# Mutating a minibinder against a response regulatory domain

The target is a response regulatory domain-containing protein from Hyphomicrobiales.

Target sequence: MTQSSPWIAIVDDDPAVLKALARFLRLRAIEVRTYVSAQDFLASLPEKTSDELPECLIVDLQMPEMSGLELQHHLNRAGIRIPTIVITASREAEMRDQCEAAGAESYLLKPLEDTSLLAAINEIRAMPDQRKRPR

Starting binder sequence: GGLDVYFKAEEIVDKEGKEVVEVRVRVSDGKSVLERTVRVLKKYAGKKFYYRASDLHQYLFLAKMAGIPLEEVRKKVERMAKKLKER

Modelled complex:
């Protein structure tokens, strides 16, 4: 068993948002795991191989203690590459630029329409697998 | 089936001539209706208020798409609306 089934990580500090988003994706046969904080997500990653990482990370930008941008920076410092969709209420161009410079594949404004999130996920799924740790 | 959802946030002038931001929410499952209106003075509607209003708007769309029962939505909406009033 060298590969797990593809799955998507969702990180958001609001449990009701996590539950609703997970239900939405699961109804569409997308396997998801949810995390109420960036720290919880980071703690879930000890020594994982690339095929055990999520295929996609969906992360809320505005979270207490560690923001979605800070999470991107932590992953980059650890050499962990996971295609990332940032979701935010922030319309500031500087914040979009920072998230994109940190490697976000998509920067989506709230409220999400179902077509925008699914399209972003589908674009990531169509790309070559880039979850490997760089050497 | 599912929920019919409405969300609107707009700047208005109230009866006393004060500038406020009004957030209106309506959710229906065809049998029952949830309605909530929150008004805060515009001077108190900063980034924190805006982020909370956006979270509420996002939750409503997710609840509709995920088919969450109205009674569950009511509890969450009431909690989020209360937080909108907090400075």
């Amino acid at each position: 068993m060298t590969q797990s089934s593809p799955w998507i990580a969702i990180v958001d500090d609001d449990p009701a948002v996590l539950k609703a988003l997970a239900r939405f994706l699961r109804l569409r046969a997308i396997e998801v795991r949810t995390y109420v904080s960036a720290q919880d997500f980071l703690a879930s990653l000890p020594e994982k191989t690339s095929d055990e990482l999520p295929e996609c990370l969906i992360v809320d930008l505005q979270m207490p203690e560690m923001s979605g941008l800070e999470l991107q920076h932590h992953l980059n410092r650890a050499g962990i590459r996971i295609p990332t969709i940032v979701i935010t209420a922030s319309r500031e161009a500087e914040m979009r630029d920072q998230c994109e410079a940190a490697g976000a594949e998509s920067y989506l404004l709230k409220p999400l329409e179902d077509t925008s999130l699914l399209a972003a996920i589908n674009e990531i799924r169509a790309m070559p697998d880039q979850r490997k740790r760089p050497r | 089936g599912g929920l019919d959802v409405y969300f609107k946030a707009e700047e208005i002038v109230d009866k006393e001539g004060k500038e406020v931001v009004e957030v209106r929410v309506r959710v229906s499952d065809g049998k029952s209706v949830l309605e909530r209106t929150v008004r805060v003075l515009k001077k108190y509607a900063g980034k924190k208020f805006y982020y909370r209003a956006s979270d509420l708007h996002q939750y409503l769309f997710l609840a509709k798409m995920a088919g969450i029962p109205l009674e569950e939505v009511r509890k969450k909406v009431e909690r989020m609306a209360k937080k909108l009033k907090e400075r």

Every structure here is a computed model, and every binding outcome is predicted rather than measured.

## Trial 1: D55L

The starting binder is our first working design, and its D55 forms a salt bridge with target K110. True or false: D55L changes predicted binding very little.

Result: False; predicted binding deteriorates. The variant cannot be placed reliably on the target, probably because leucine cannot pair with the lysine's charge.

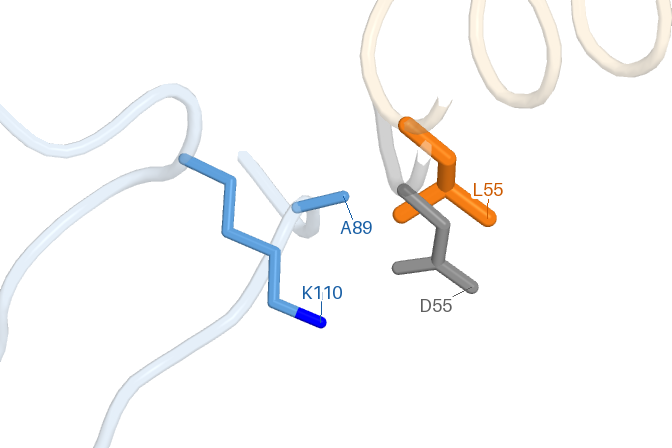
D55L near target A89 and K110, with the old side chain gray, the new one orange and target residues blue. These views use one predicted model apiece and draw its polar contacts as dashes; a bond that most other predictions lack is treated as absent in the text.

## Trial 2: L62I

In the binder's first helix, L62 rests against the target's helical V17, A20 and L21. Judge L62I: does predicted binding drop?

Result: Yes, it drops, and no dependable pose emerges. Isoleucine is also hydrophobic, so its branch near the backbone may be the wrong shape here.

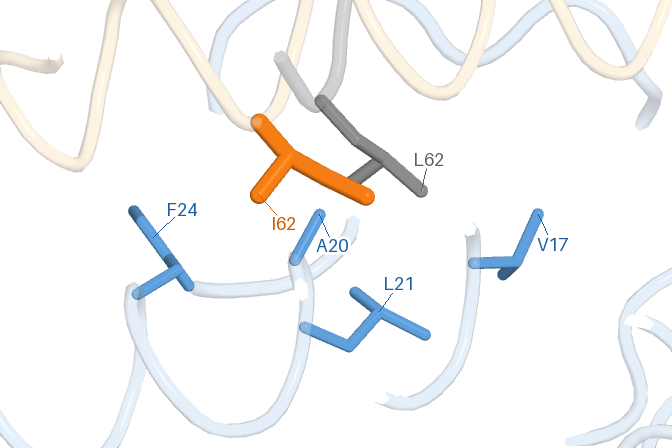
L62I beside target V17, A20, L21 and F24.

## Trial 3: Q58V

Binder Q58 lies along target loop residues K110, P111 and L112, hydrogen bonding to the L112 backbone. Compare Q58V with the working design: which is predicted to bind more tightly?

Result: The working design. The variant's placement is uncertain, perhaps because valine's side chain cannot supply that hydrogen bond.

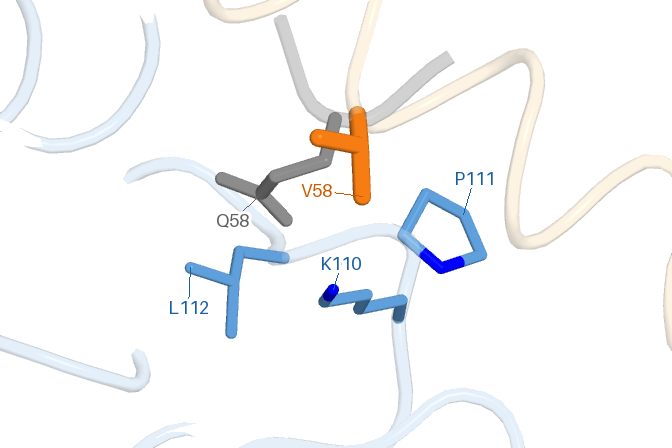
Q58V beside target K110, P111 and L112.

## Trial 4: S54I

S54, in the binder's first helix, only grazes target A89 and K110. What does S54I do to predicted affinity?

Result: It raises it greatly, and S54I joins the working design. I54 sits against both residues, and likely fills space beside the alanine's methyl group and the lysine's hydrocarbon stem.

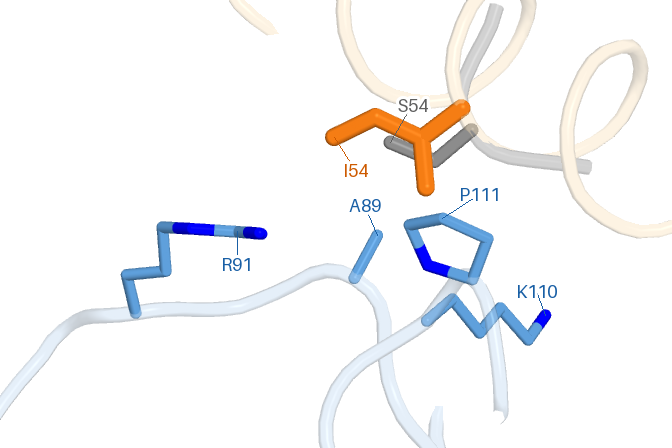
S54I among target A89, R91, K110 and P111.

## Trial 5: I54E and I68Q

Binder I54 contacts target A89 and K110, while I68, in a binder loop, touches target A20. True or false: I54E with I68Q changes predicted binding very little.

Result: False; predicted binding deteriorates sharply, with no reliable pose. Both mutations put polar groups at nonpolar contacts, so either could be responsible.

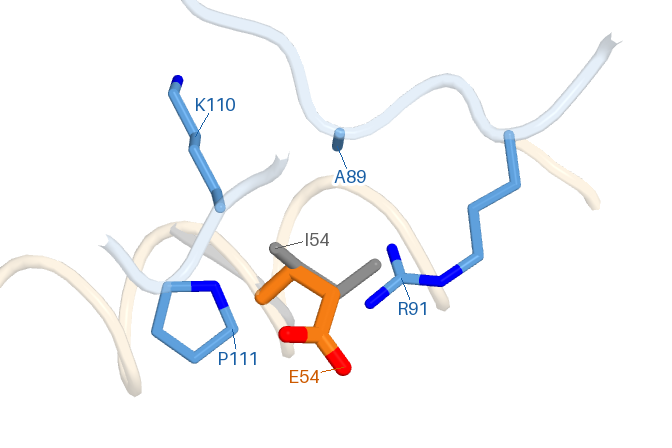
I54E laid onto the earlier design's pose, near target A89 and K110.

## Trial 6: A66E

Binder A66 nestles against target A20, R23 and F24, and its backbone hydrogen bonds to R23. Judge A66E: does modelled binding fall, hold or climb?

Result: It falls steeply, and the model settles on no clear arrangement. Glutamate could in principle pair with R23, but probably lacks room.

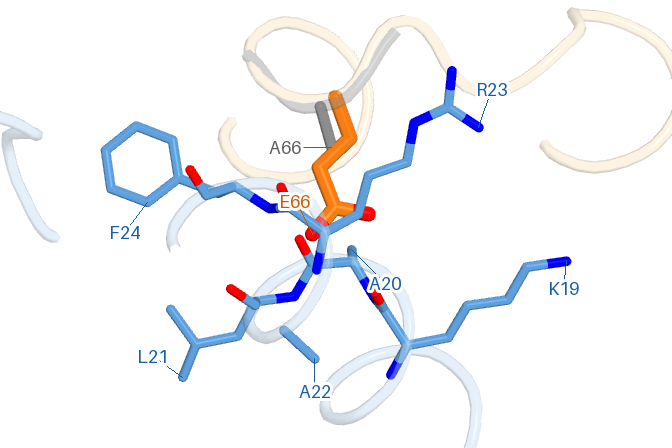
A66E laid onto the earlier design's pose, near target A20, R23 and F24.

## Trial 7: Q58N

Binder Q58 still touches target K110, P111 and L112 and bonds to the L112 backbone. Which is expected to bind more tightly, the Q58N variant or the working design?

Result: The variant, by a wide margin, so Q58N is carried forward. N58 keeps the hydrogen bond and the K110 and P111 contacts, while binder L62 now reaches target L112. The shorter amide may let the surfaces fit more closely.

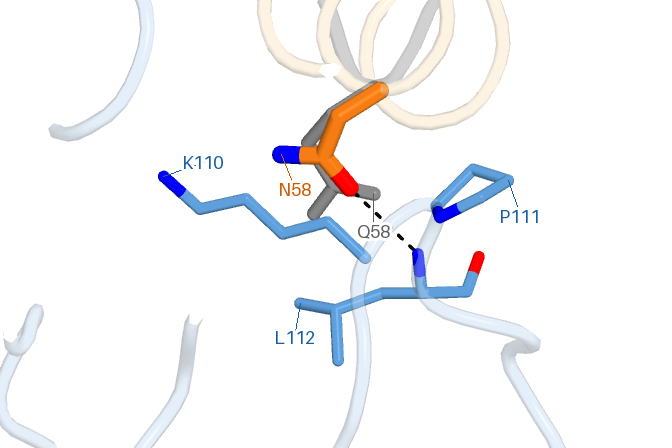
Q58N beside target K110, P111 and L112.

## Trial 8: I68D

The binder's loop residue I68 leans on target A20. What does I68D do to computed affinity?

Result: It lowers it greatly. D68 gains a salt bridge with target R23 but gives up A20, suggesting that the charge pair cannot replace the hydrophobic contact.

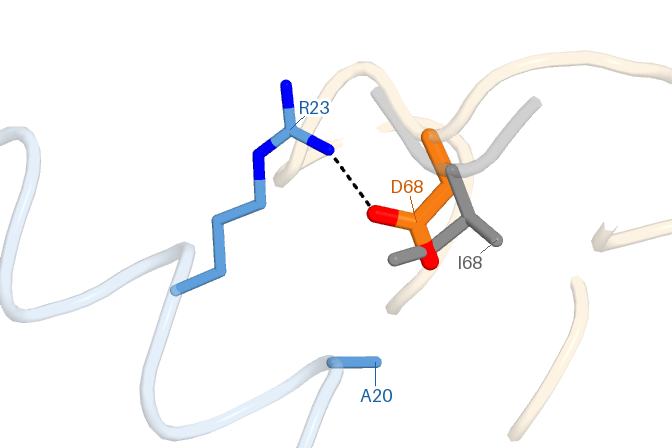
I68D near target A20 and R23.

## Trial 9: K47N and M65R

Binder K47 pairs with target E92, and binder M65 lies against target F24 and D114. True or false: K47N with M65R leaves predicted binding nearly unchanged.

Result: False; predicted binding weakens. R65 keeps both contacts and adds a salt bridge to D114, but N47 has no lasting partner and binder L62 loses target L112. The losses may outweigh the gain, though neither mutation is tested alone.

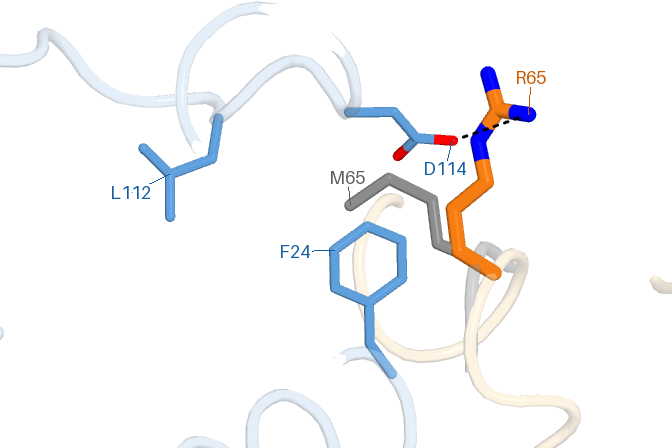
M65R beside target F24, L112 and D114.

## Trial 10: K47R and Y59W

Binder K47 forms a salt bridge with target E92, and binder Y59 touches target A16. Judge K47R with Y59W: does predicted binding drop?

Result: Yes, it drops a long way. R47 keeps the bridge, and W59 contacts target A16 and V17 and bonds to the A16 backbone. Binder L62 loses target L112, but the contacts do not clearly explain so large a decline.

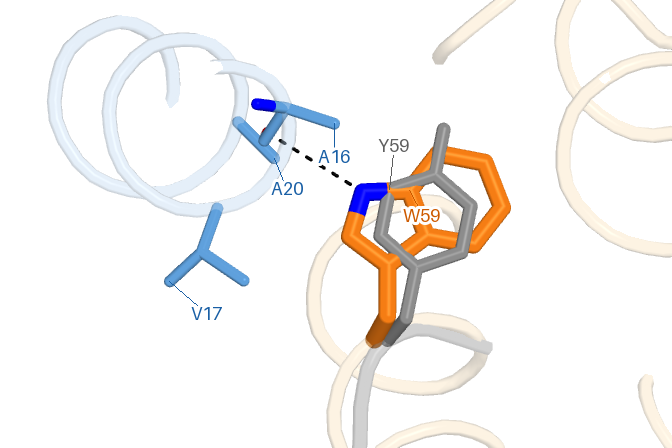
Y59W near target A16, V17 and A20.

## Trial 11: Y51E and H57K

Binder Y51 covers target loop residues Q62, A89 and S90, while binder H57 touches target P111. Which is predicted to bind more tightly, the working design or the variant with Y51E and H57K?

Result: Neither; they look equivalent, and the working design stays. E51 hydrogen bonds to Q62 and touches A89 and S90, while K57 retains P111. Binder K47 adds packing against target E92, and binder L62 loses target L112, so that loss is apparently not always costly.

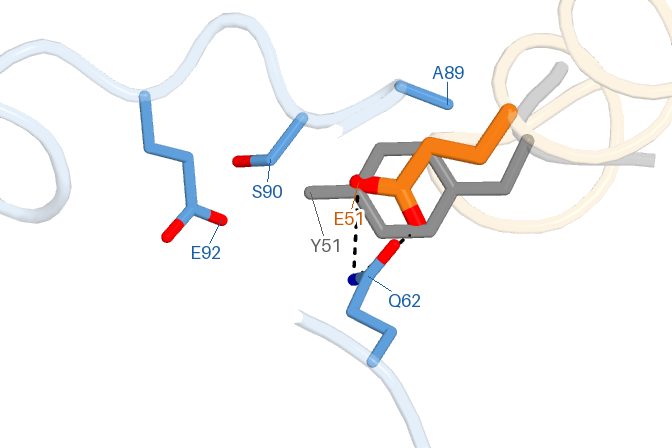
Y51E among target Q62, A89, S90 and E92.

## Trial 12: D55E and A66Y

Binder D55 pairs with target K110, and binder A66 sits against target A20, R23 and F24. What do D55E and A66Y together do to predicted affinity?

Result: They lower it severely, leaving no trustworthy pose. Crowding by tyrosine is a plausible cause, although the longer acid at 55 may also contribute.

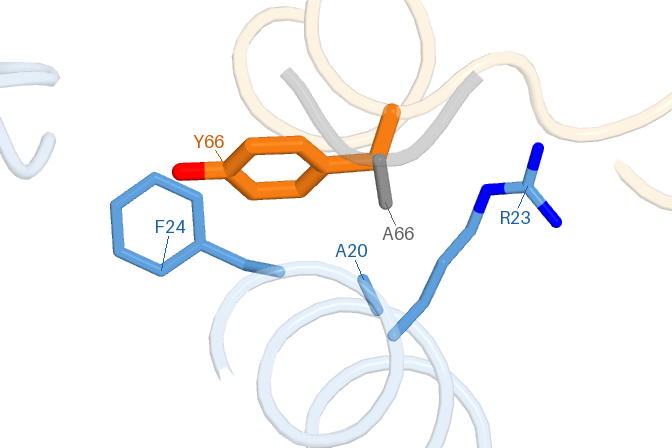
A66Y beside target A20, R23 and F24.

## Trial 13: Y59I and K76L

Binder Y59 and K76 both touch target A16, and K76, on the second helix, forms a salt bridge with target D14. True or false: Y59I with K76L hardly alters modelled binding.

Result: False; modelled binding is much weaker. I59 shifts to target V17, and L76 keeps A16 but loses D14. Removing either the aromatic ring or the aspartate's polar partner could be to blame.

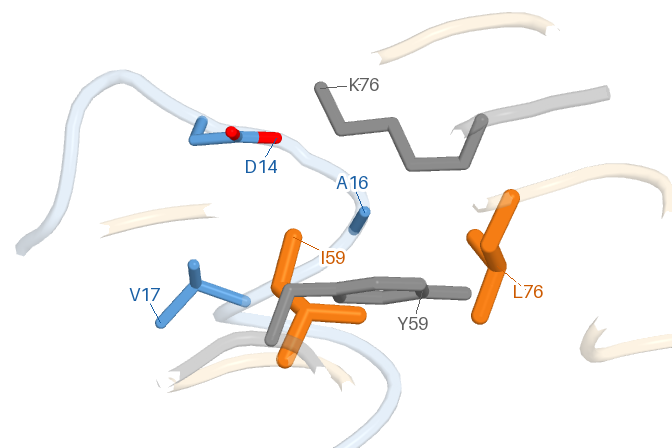
Y59I and K76L near target D14, A16 and V17.

## Trial 14: A66L

Binder A66 meets target A20, R23 and F24 with only a methyl side chain. Judge A66L: which way, if any, does predicted binding move?

Result: It drops sharply, and the pose is unresolved. Acidic, aromatic and aliphatic replacements have all appeared in much poorer variants, which points to size as the constraint.

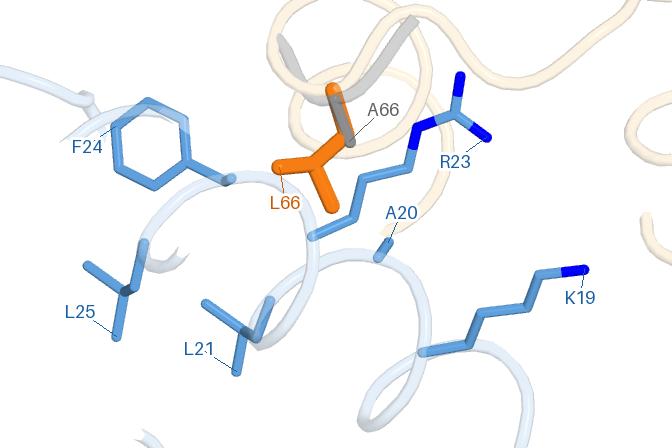
A66L laid onto the earlier design's pose, near target A20, R23 and F24.

## Trial 15: Y51K

Binder Y51 spans target Q62, A89 and S90. Compare Y51K with the working design: which has the tighter predicted binding?

Result: Neither; they are about level, and Y51 stays. K51 touches only Q62, suggesting that the ring's other contacts add little.

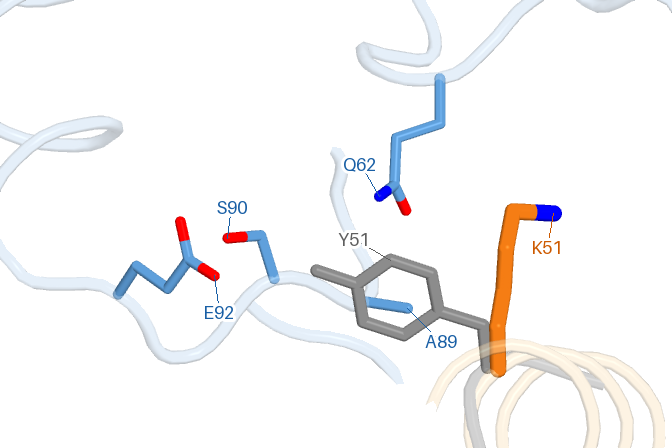
Y51K among target Q62, A89, S90 and E92.

## Trial 16: L62K and A63F

Binder L62 now contacts target L21 and L112, while its neighbour A63 just brushes target A20. What do L62K and A63F do to expected affinity?

Result: They lower it greatly, and the complex cannot be modelled with confidence. Lysine may bury a charge between leucines, phenylalanine may crowd the target helix, or both.

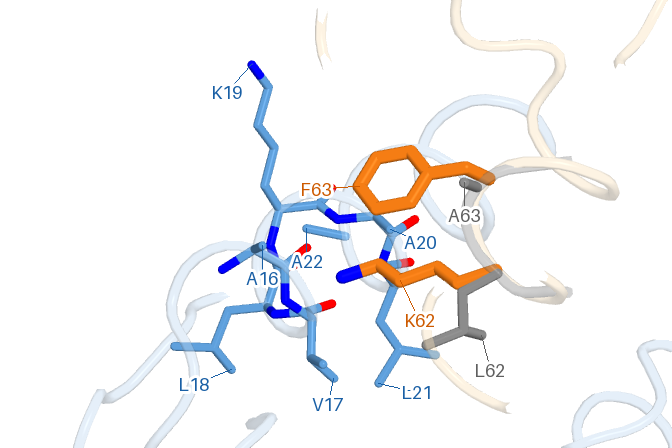
L62K and A63F laid onto the earlier design's pose, near target V17, A20 and L21.

## Trial 17: K47T and Y59I

Binder K47 pairs with target E92, and binder Y59 rests on target A16. True or false: K47T with Y59I makes little difference to predicted binding.

Result: False; predicted binding deteriorates badly, with no convincing pose. Threonine cannot form the salt bridge, and every variant lacking Y59 has fared poorly, but the two effects cannot be separated.

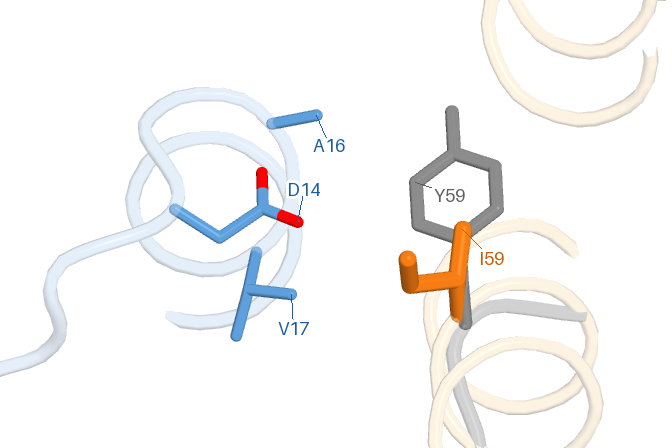
Y59I laid onto the earlier design's pose, near target D14, A16 and V17.

## Trial 18: F61R and K76Y

Binder F61 skims target P111 and L112, while binder K76 pairs with target D14 and touches A16. Judge F61R with K76Y: does predicted binding drop?

Result: No, it climbs, and both mutations are kept. R61 lies against P111, hydrogen bonds to its backbone and forms a salt bridge with target E113. Y76 touches D14 and A16 and hydrogen bonds to D14, which a leucine side chain cannot do. Either mutation, or both, may supply the gain.

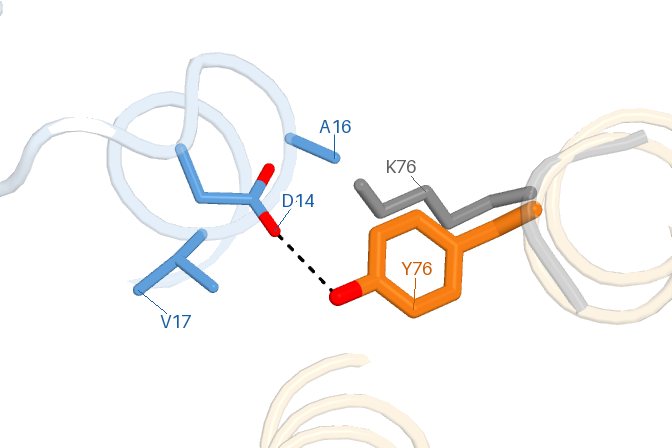
K76Y near target D14, A16 and V17.

## What the predictions favor

The best design carries S54I, Q58N, F61R and K76Y. It has a confidently modelled interface and is predicted to bind far better than the start.

Final binder sequence: GGLDVYFKAEEIVDKEGKEVVEVRVRVSDGKSVLERTVRVLKKYAGKKFYYRAIDLHNYLRLAKMAGIPLEEVRKYVERMAKKLKER

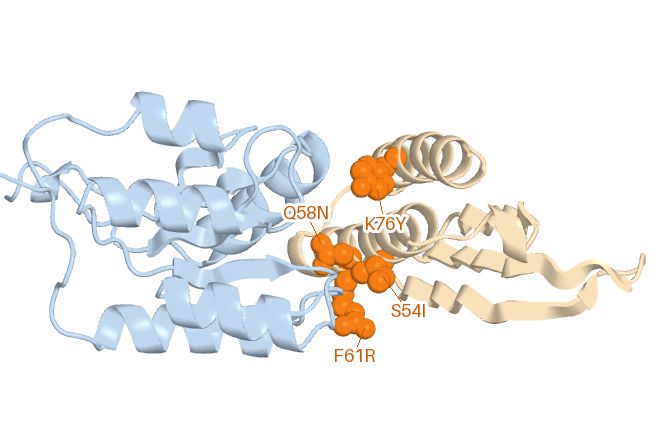
The final complex, with the target pale blue, the binder pale orange and side chains that differ from the start as orange spheres.

Around target A89 and the K110 to E113 loop, the predictions favor a binder with hydrophobic isoleucine at 54, aspartate at 55 to pair with K110, and a short amide at 58 to bond with the L112 backbone. I54 and N58 each bring a large predicted gain as single mutations.

Against the target helix running through A16 to F24, they favor closely fitting nonpolar binder residues: leucine at 62, small alanine at 66 and isoleucine at 68.

Evidence from paired mutations is less direct. It supports keeping binder K47, Y59, A63 and M65, and combining arginine at 61, facing target E113, with tyrosine at 76, facing target D14. Binder position 51 tolerates either charge, and 57 accepts lysine alongside Y51E.

The predictions argue against enlarging binder residue 66, removing the polar groups at 55 and 58, or placing charges at the hydrophobic contacts of 54, 62 and 68. An added salt bridge or hydrogen bond does not guarantee better predicted binding, so weigh it against the contacts it replaces.